# Side chains at the interface: a minibinder against the toxin RelE

Target, the addiction module toxin RelE from Pseudomonadota: MPKSNTKKGVIYTETFKLTARNLLNFLSTSVEEPKEVLNKQLDEFEKKVVVFPESCQISPDLLELGCDRYRECITRDGYRILYSYDTEQEELTAHVILSKRQSVIQCLFERLIAL

Starting design, a 68-residue minibinder: SPLIQFLLAQANGLYALVVTEIHEKYGRKLKAAGGESEERKRLIEERDGFLEKAKTAYEASVKAILAQ

The predicted pose of the binder on its target:
């Protein structure tokens, strides 16, 4: 987990760390290098949002629930990272990471919300 | 199973995020409304509507995950 706080970086919440830990546990059942898979996703995410914090769309699913502060970054491998950007403090915060499988379950979650 | 635990952790994380944001957003809106009672009533009803939607979706997601 990145822990740097001395440059323009991303703050990772306890919720993010929990979701990342559970992703690692799941990956360990199917891939040889789960930490490398996760780190690849984080590197891609950070390179994009540190340079362009507002380049990712606000999450439409969370917007329907009245949550308009969360953006979603979708990595090339299909992982979704939910983050927020505080423009006044210029502070990036990552809140949750989901895999492709989470995206399928989240689609069901979204459909039930949209009834 | 590691898959079920992973999916539950993601659903719990999403639900916690949504509930927290709804309360923070409407807490700010209610503070801004001050003592205006009609506006406060409208905001409370709106907040409670979103909380109910989130709870219903969360419960359905958990039920679907556990049925696997």
């Amino acid at each position: 987990m990145p822990k740097s706080n001395t440059k323009k970086g991303v703050i990772y919440t306890e919720t993010f760390k929990l979701t990342a830990r559970n992703l690692l546990n799941f990956l360990s059942t199917s891939v040889e290098e789960p930490k490398e898979v996760l780190n690849k996703q984080l590197d891609e995410f950070e390179k994009k949002v540190v340079v362009f914090p507002e380049s990712c769309q606000i999450s439409p699913d969370l917007l329907e629930l009245g949550c308009d502060r969360y953006r979603e970054c979708i990595t090339r491998d299909g992982y979704r990272i939910l983050y927020s950007y505080d423009t006044e403090q210029e502070e990036l915060t990552a809140h949750v990471i989901l895999s492709k499988r989470q995206s399928v379950i989240q689609c069901l979650f979204e459909r039930l919300i949209a009834l | 199973s590691p898959l079920i635990q992973f999916l539950l952790a993601q659903a719990n994380g999403l639900y916690a995020l949504v509930v927290t944001e709804i309360h923070e957003k409407y807490g700010r809106k209610l503070k801004a409304a001050g003592g205006e009672s009609e506006e406060r009533k409208r905001l409370i009803e709106e907040r409670d509507g979103f909380l109910e939607k989130a709870k219903t979706a969360y419960e359905a997601s958990v039920k679907a995950i556990l049925a696997q």

The binder's first helix made most of the starting contacts. Near its beginning, F6 sat against the target's N22, L23 and F26. Farther along, Q10 met RelE's L98 and L17 met its Y70 and H95, while V18 and E21 faced the target stretch from L65 to Y70. That stretch includes a loop with neighbouring opposite charges, D68 and R69. The second helix added contacts with hydrophobic target residues, including L65 and F109.

Every effect reported here rests on a model's rating of a predicted interface, so structures and outcomes alike were computed, not measured. In each trial, a script mutated the best design so far, called the parent, and the variant was compared with it.

## Along the first helix

Trial 1, F6W+E21D, gave a predicted gain and became the parent. The binder's W6 kept the phenylalanine's contacts with RelE's N22, L23, F26 and S99, and also reached T19, I97 and L98. Its larger ring system plausibly bridged the target's helix and strand more fully. The shorter D21 retained the salt bridge to target R69 and packed against that residue too. Either mutation, or both, could have supplied the gain.

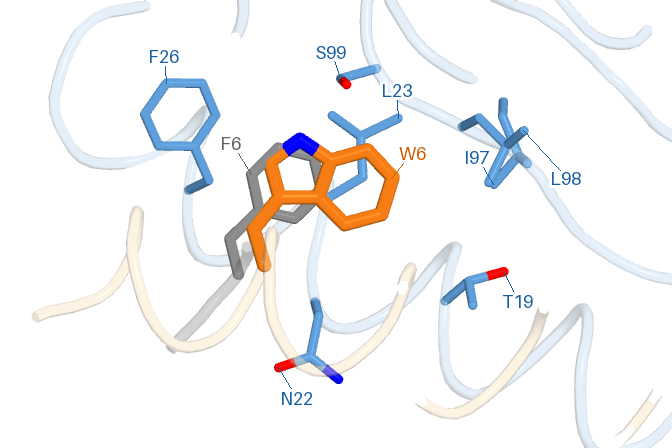
F6W among RelE's T19, N22, L23, F26, I97 and L98, with the old side chain gray, the new one orange and target residues blue. In every panel, a dashed line is a polar contact in that particular model; the text goes by what most predictions agree on, which may be fewer bonds.

In trial 2, I22L was predicted to bind better and was carried forward. Isoleucine had only grazed the target's L65, whereas leucine settled against G66 and C67. Next door, the binder's D21 traded its packing against target R69 for a hydrogen bond to Y70. Leucine matches isoleucine in size but branches farther from the backbone, so shape probably made the difference.

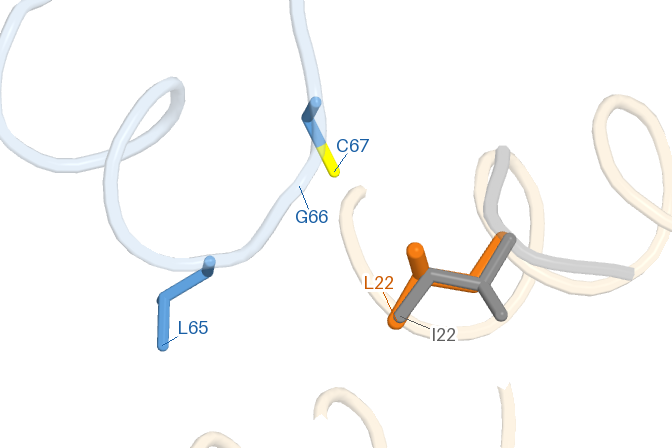
I22L beside the target's L65, G66 and C67.

Trial 3 combined P2H+A9N, for a large predicted loss. The binder's P2 had touched RelE's F26 and T29, but histidine kept only T29. Asparagine at position 9 kept target N22 and gave up T19. The binder's W6 also lost T19, I97 and L98, suggesting that larger, more polar neighbours disturbed its seating.

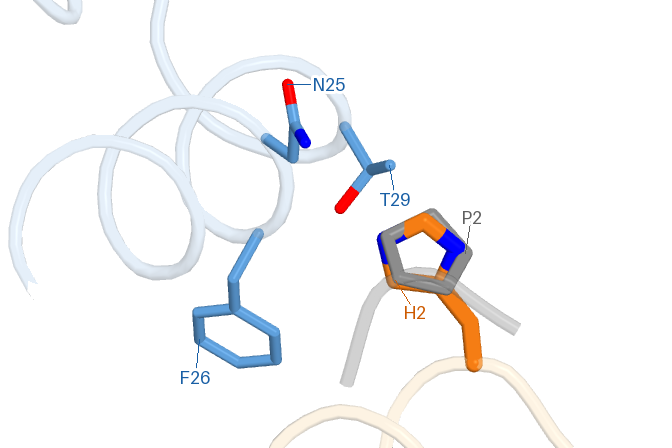
P2H near the target's N25, F26 and T29.

P2W+Q10D, in trial 4, was predicted to bind far worse. The binder's Q10 had hydrogen-bonded to RelE's S99, including its backbone. Aspartate, shorter and lacking glutamine's amide donor, kept only the packing against L98. Tryptophan at position 2 exchanged target T29 for N25, while the binder's L3 lost F26 and its W6 lost T19 and I97. The missing hydrogen bonds were thus one possible cause among several.

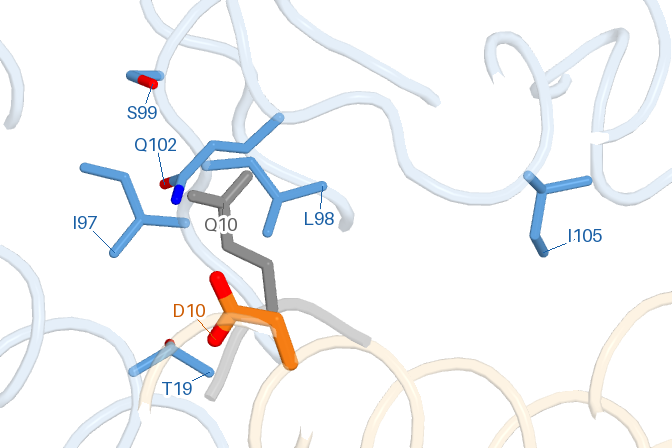
Q10D with the target's I97, L98, S99 and Q102.

Trial 5 introduced L14P alone and produced a predicted loss. Proline still touched the target's L98, as leucine had, but other contacts shifted: the binder's W6 lost T19 and I97, and its V18 swapped C67 for L62. Proline cannot donate a backbone hydrogen bond, so in mid-helix it may have distorted the frame holding those side chains.

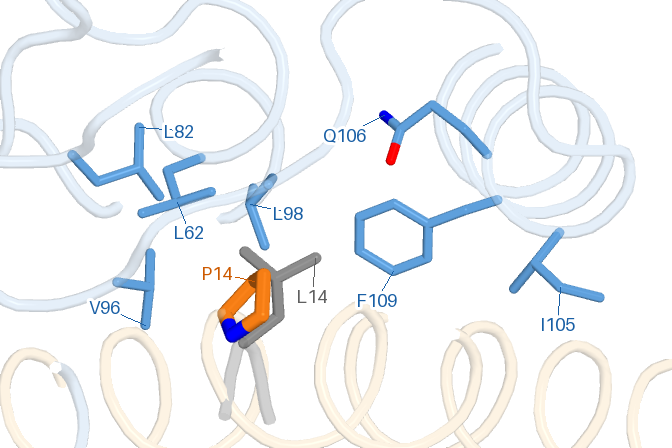
L14P among the target's L62, L82, L98 and F109.

With V18T+L22M, trial 6 was also predicted to bind worse. Both positions kept their target partners, L65 and C67 for threonine and G66 and C67 for methionine, although the binder's D21 lost its hydrogen bond to Y70. The contacts explained little here. Threonine's hydroxyl may have suited the nonpolar patch poorly, or flexible methionine may have fitted less snugly.

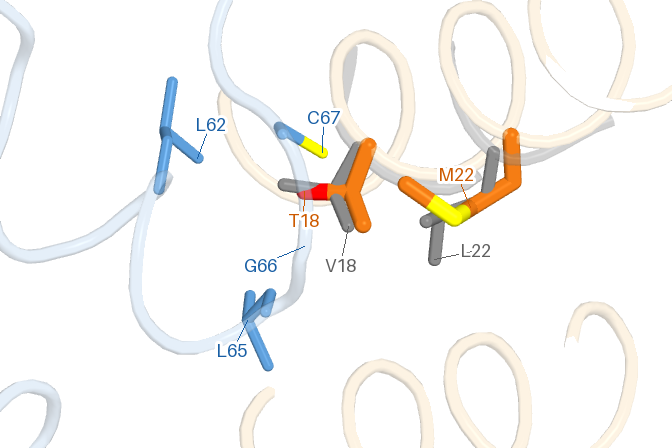
V18T+L22M beside the target's L62, L65, G66 and C67.

## The second helix and its surroundings

Trial 7, K25T+A57L, brought a predicted gain, and both mutations joined the parent. The contacts did not account for it. Threonine gave up lysine's salt bridge to target D68 and its hydrogen bond to the G66 backbone, and scarcely reached R69. Leucine touched RelE's F109, where alanine had touched both F109 and L112. A larger nonpolar side chain might have covered F109 better, but the two effects were not separated.

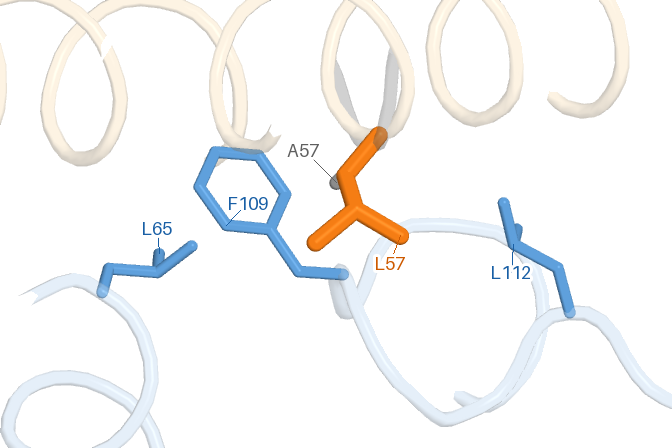
A57L with the target's L65, F109 and L112.

A large predicted loss followed L14Y+F50Q in trial 8. Tyrosine left RelE's L98 for L62, L82 and F109, and formed a hydrogen bond to D61. On the second helix, glutamine surrendered nearly all of F50's packing against target L65 and G66, and the binder's L22 came away from G66 and C67. Losing that nonpolar cover may have outweighed the new contacts, or the tyrosine itself may have been too bulky.

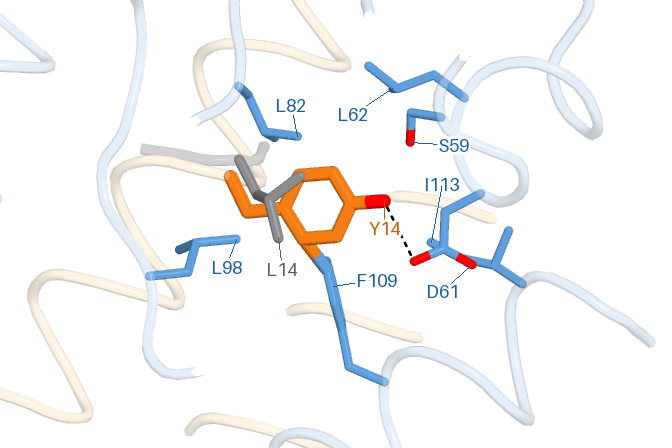
L14Y among the target's D61, L62, L82, L98 and F109.

## The rim of the interface

Trial 9 paired L3E+A60L and left predicted binding about the same, so the parent stayed. Glutamate lay against the target's F26 as leucine had. L60 reached target L112, where alanine had made no consistent contact. Both positions may be tolerant, or a benefit at one may have cancelled a cost at the other.

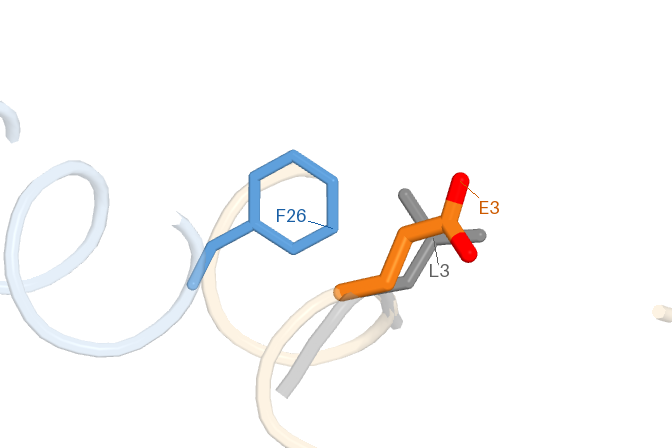
L3E next to the target's F26.

In trial 10, L3V+Q5Y led to a predicted loss. Valine still met RelE's F26, and tyrosine, like the glutamine before it, only brushed N22, so the contacts offered no explanation. One possibility is valine's weaker tendency to form a helix than either leucine or glutamate.

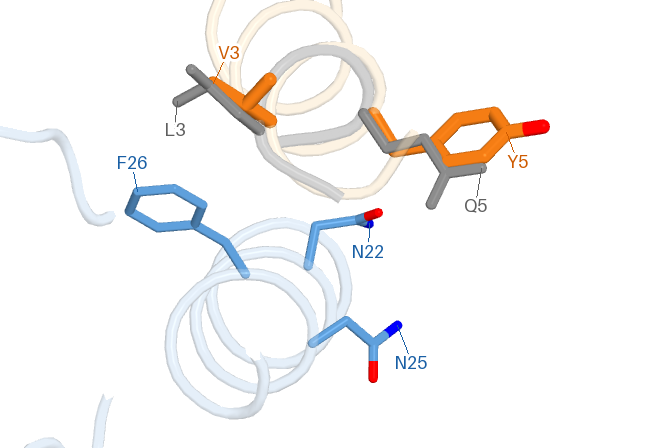
L3V+Q5Y near the target's N22, N25 and F26.

## The central packing surface

V18A+L22K, trial 11, was predicted to bind much worse. Alanine only skimmed the target's L65 and C67, against which valine had rested. Lysine kept target G66 and hydrogen-bonded to its backbone but lost C67, and the binder's D21 no longer bonded to Y70. The new polar contact apparently could not make up for thinner hydrophobic packing.

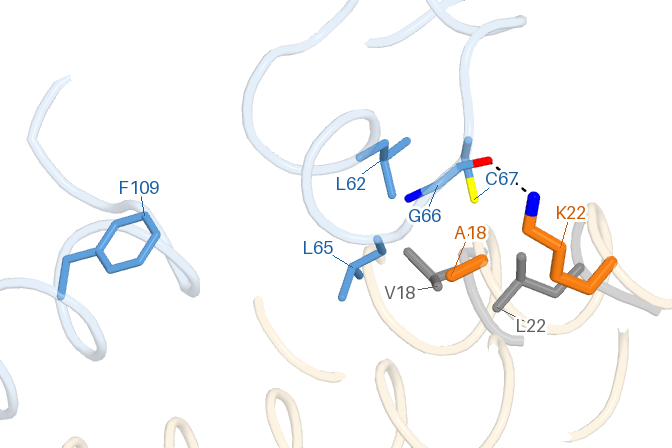
V18A+L22K facing the target's L62, L65, G66 and C67.

Trial 12 tried P2L+V18Y, and the predicted loss was large. Leucine at position 2 exchanged RelE's F26 for N25, while tyrosine kept L65 but touched L62 in place of C67. The binder's L22 lost its hold on G66 and C67, and its E24 lost a salt bridge to R69. The big ring may have wedged this end of the helix away from the target loop.

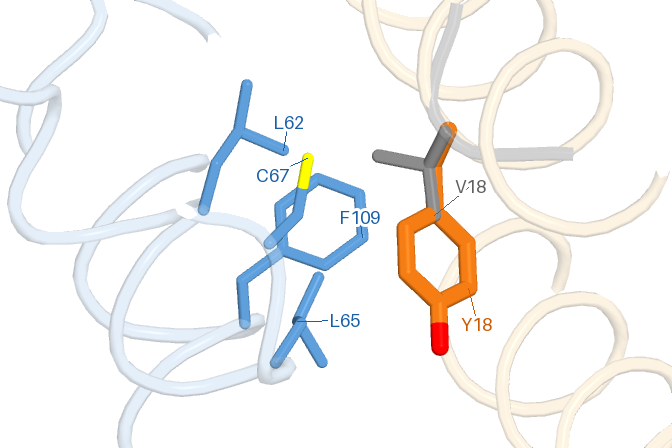
V18Y with the target's L62, L65, C67 and F109.

In trial 13, L17K+L22F was predicted to bind far worse. In the parent, L17 had rested on RelE's Y70 and H95, and L22 on G66 and C67. The variant could not be placed reliably, leaving its contacts unknown. Burying a charge at position 17 or crowding the loop with a ring at 22 could each have been costly.

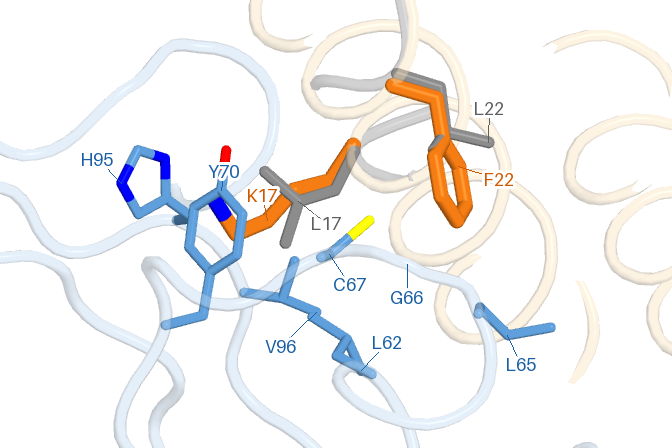
L17K+L22F laid onto the parent's pose, near the target's G66, C67, Y70 and H95.

Trial 14, P2Q+Q10Y, gave a large predicted loss as well. Its binding arrangement was too uncertain to read. The parent's contacts suggested what was at stake: proline's fit against target F26 and T29, and glutamine's hydrogen bonds to S99, which a bulky tyrosine would be unlikely to reproduce.

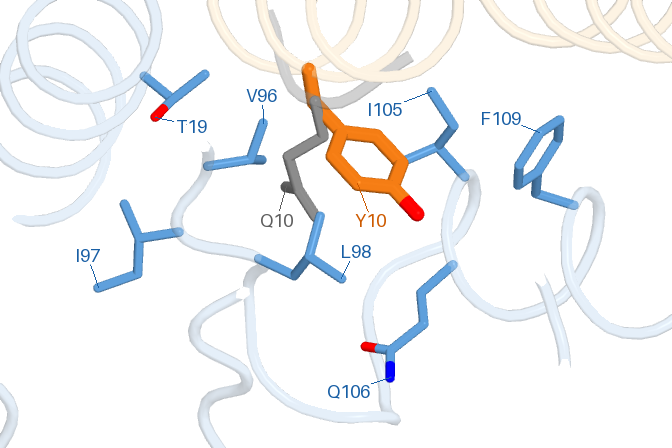
Q10Y among the target's T19, V96, I97, L98 and I105.

## The charged loop and the hydrophobic patches

D21A+E24D produced a predicted loss in trial 15. Both of the parent's acids had formed salt bridges with RelE's R69, and neither bridge survived. Alanine still touched target C67 and Y70 but had no group to hydrogen-bond with the tyrosine, while D24 only grazed Y70. Position 24 kept its charge, so its bridge probably depended on glutamate's reach.

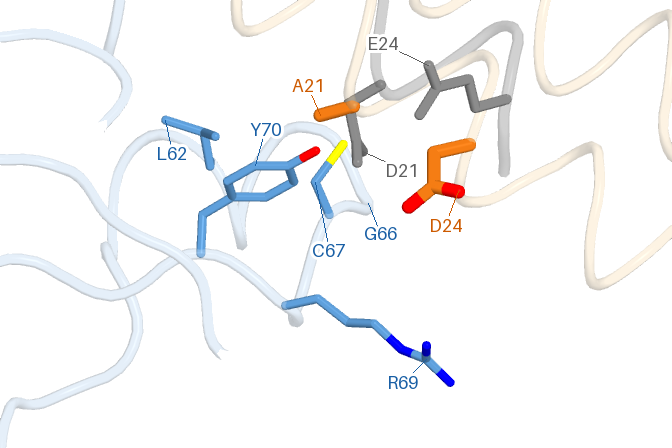
D21A+E24D beside the target's C67, R69 and Y70.

Trial 16, L57V, made little difference to predicted binding, and the parent kept leucine. Valine maintained the contact with target F109 and added L112. This patch seemed to accept either branched nonpolar side chain, and the extra contact brought no evident advantage.

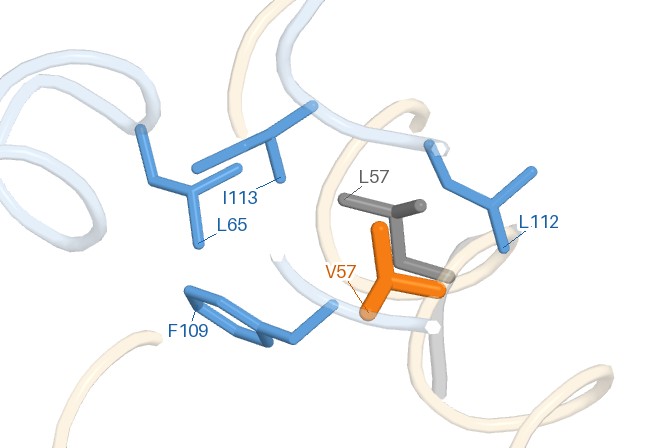
L57V with the target's L65, F109, L112 and I113.

Trial 17 reversed the first pair of mutations with W6F+D21E and was predicted to bind far worse. Phenylalanine touched RelE's S99 but relinquished T19, I97 and L98. Glutamate kept the hydrogen bond to target Y70, yet lost the R69 salt bridge and sat near the like-charged D68. It had made that bridge in the starting design, so its placement seemed to depend on context. The result supported W6 and D21 as a pair without separating them.

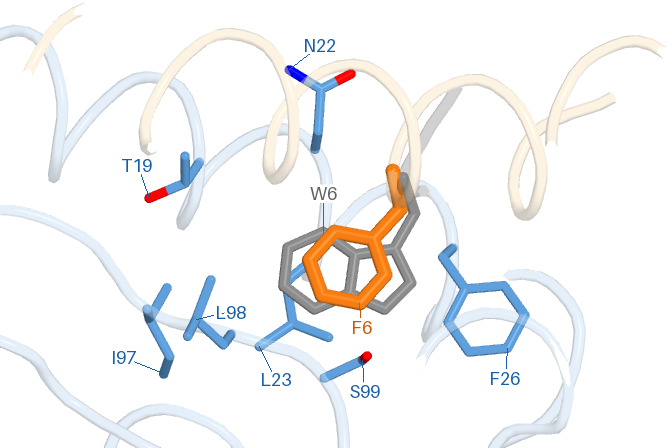
W6F among the target's T19, N22, L23, F26, I97 and L98.

In trial 18, D21R alone caused a large predicted loss. No dependable structure of the complex emerged. Aspartate had paired with RelE's R69 and hydrogen-bonded to Y70, so a long, positive side chain there probably replaced attraction with repulsion and may also have crowded the loop.

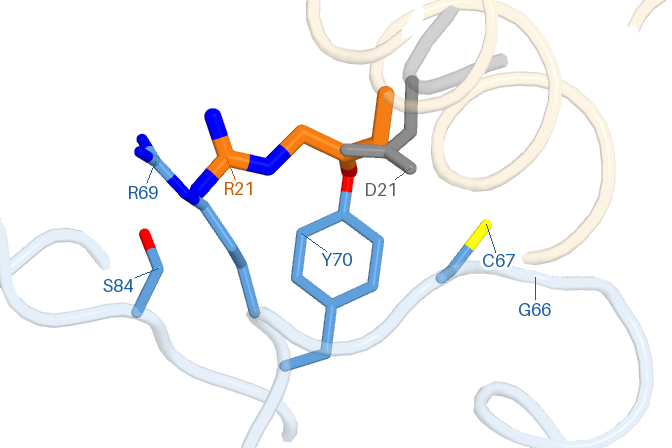
D21R near the target's G66, C67, R69 and Y70.

## The whole interface

The best design carried F6W+E21D+I22L+K25T+A57L. It was predicted to bind far better than the start, and its interface was modelled with confidence.

Final sequence: SPLIQWLLAQANGLYALVVTDLHETYGRKLKAAGGESEERKRLIEERDGFLEKAKTLYEASVKAILAQ

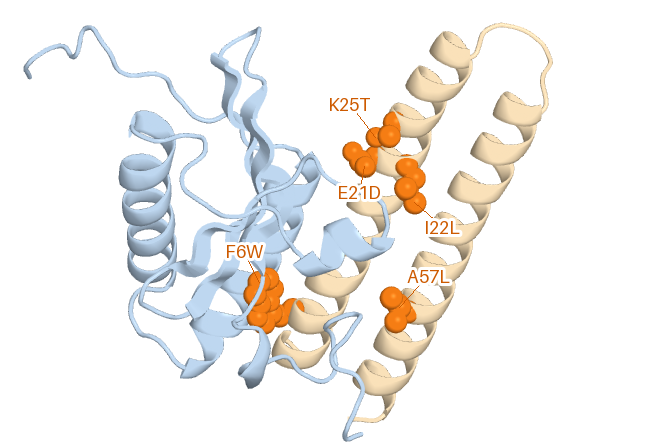
The final complex, with RelE pale blue, the binder pale orange and side chains that differ from the start as orange spheres.

The predictions favored a first helix with a large aromatic at position 6, where tryptophan spanned the target's helix and strand, together with a short acid at 21 facing RelE's R69 and Y70. Leucine at 22, against target G66 and C67, was the one predicted gain traced to a single mutation.

Mostly paired mutations also favored keeping the binder's P2 and small A9, the hydrogen-bonding amide of Q10 and the long acid of E24. The same held for medium-sized nonpolar residues at 14, 17 and 18, and for F50 over the target's L65 and G66. At position 57, leucine and valine served about equally against target F109, and the best design did without lysine's polar contacts at 25.

The clearest things to avoid, by these predictions, were proline at 14 and arginine at 21. Paired losses also argued against lysine at 17 or 22, glutamine at 50, and a smaller, more polar or much bulkier residue at 18. Overall, the models favored closely fitted nonpolar side chains along the helix, with acids placed to reach RelE's R69 while staying clear of D68.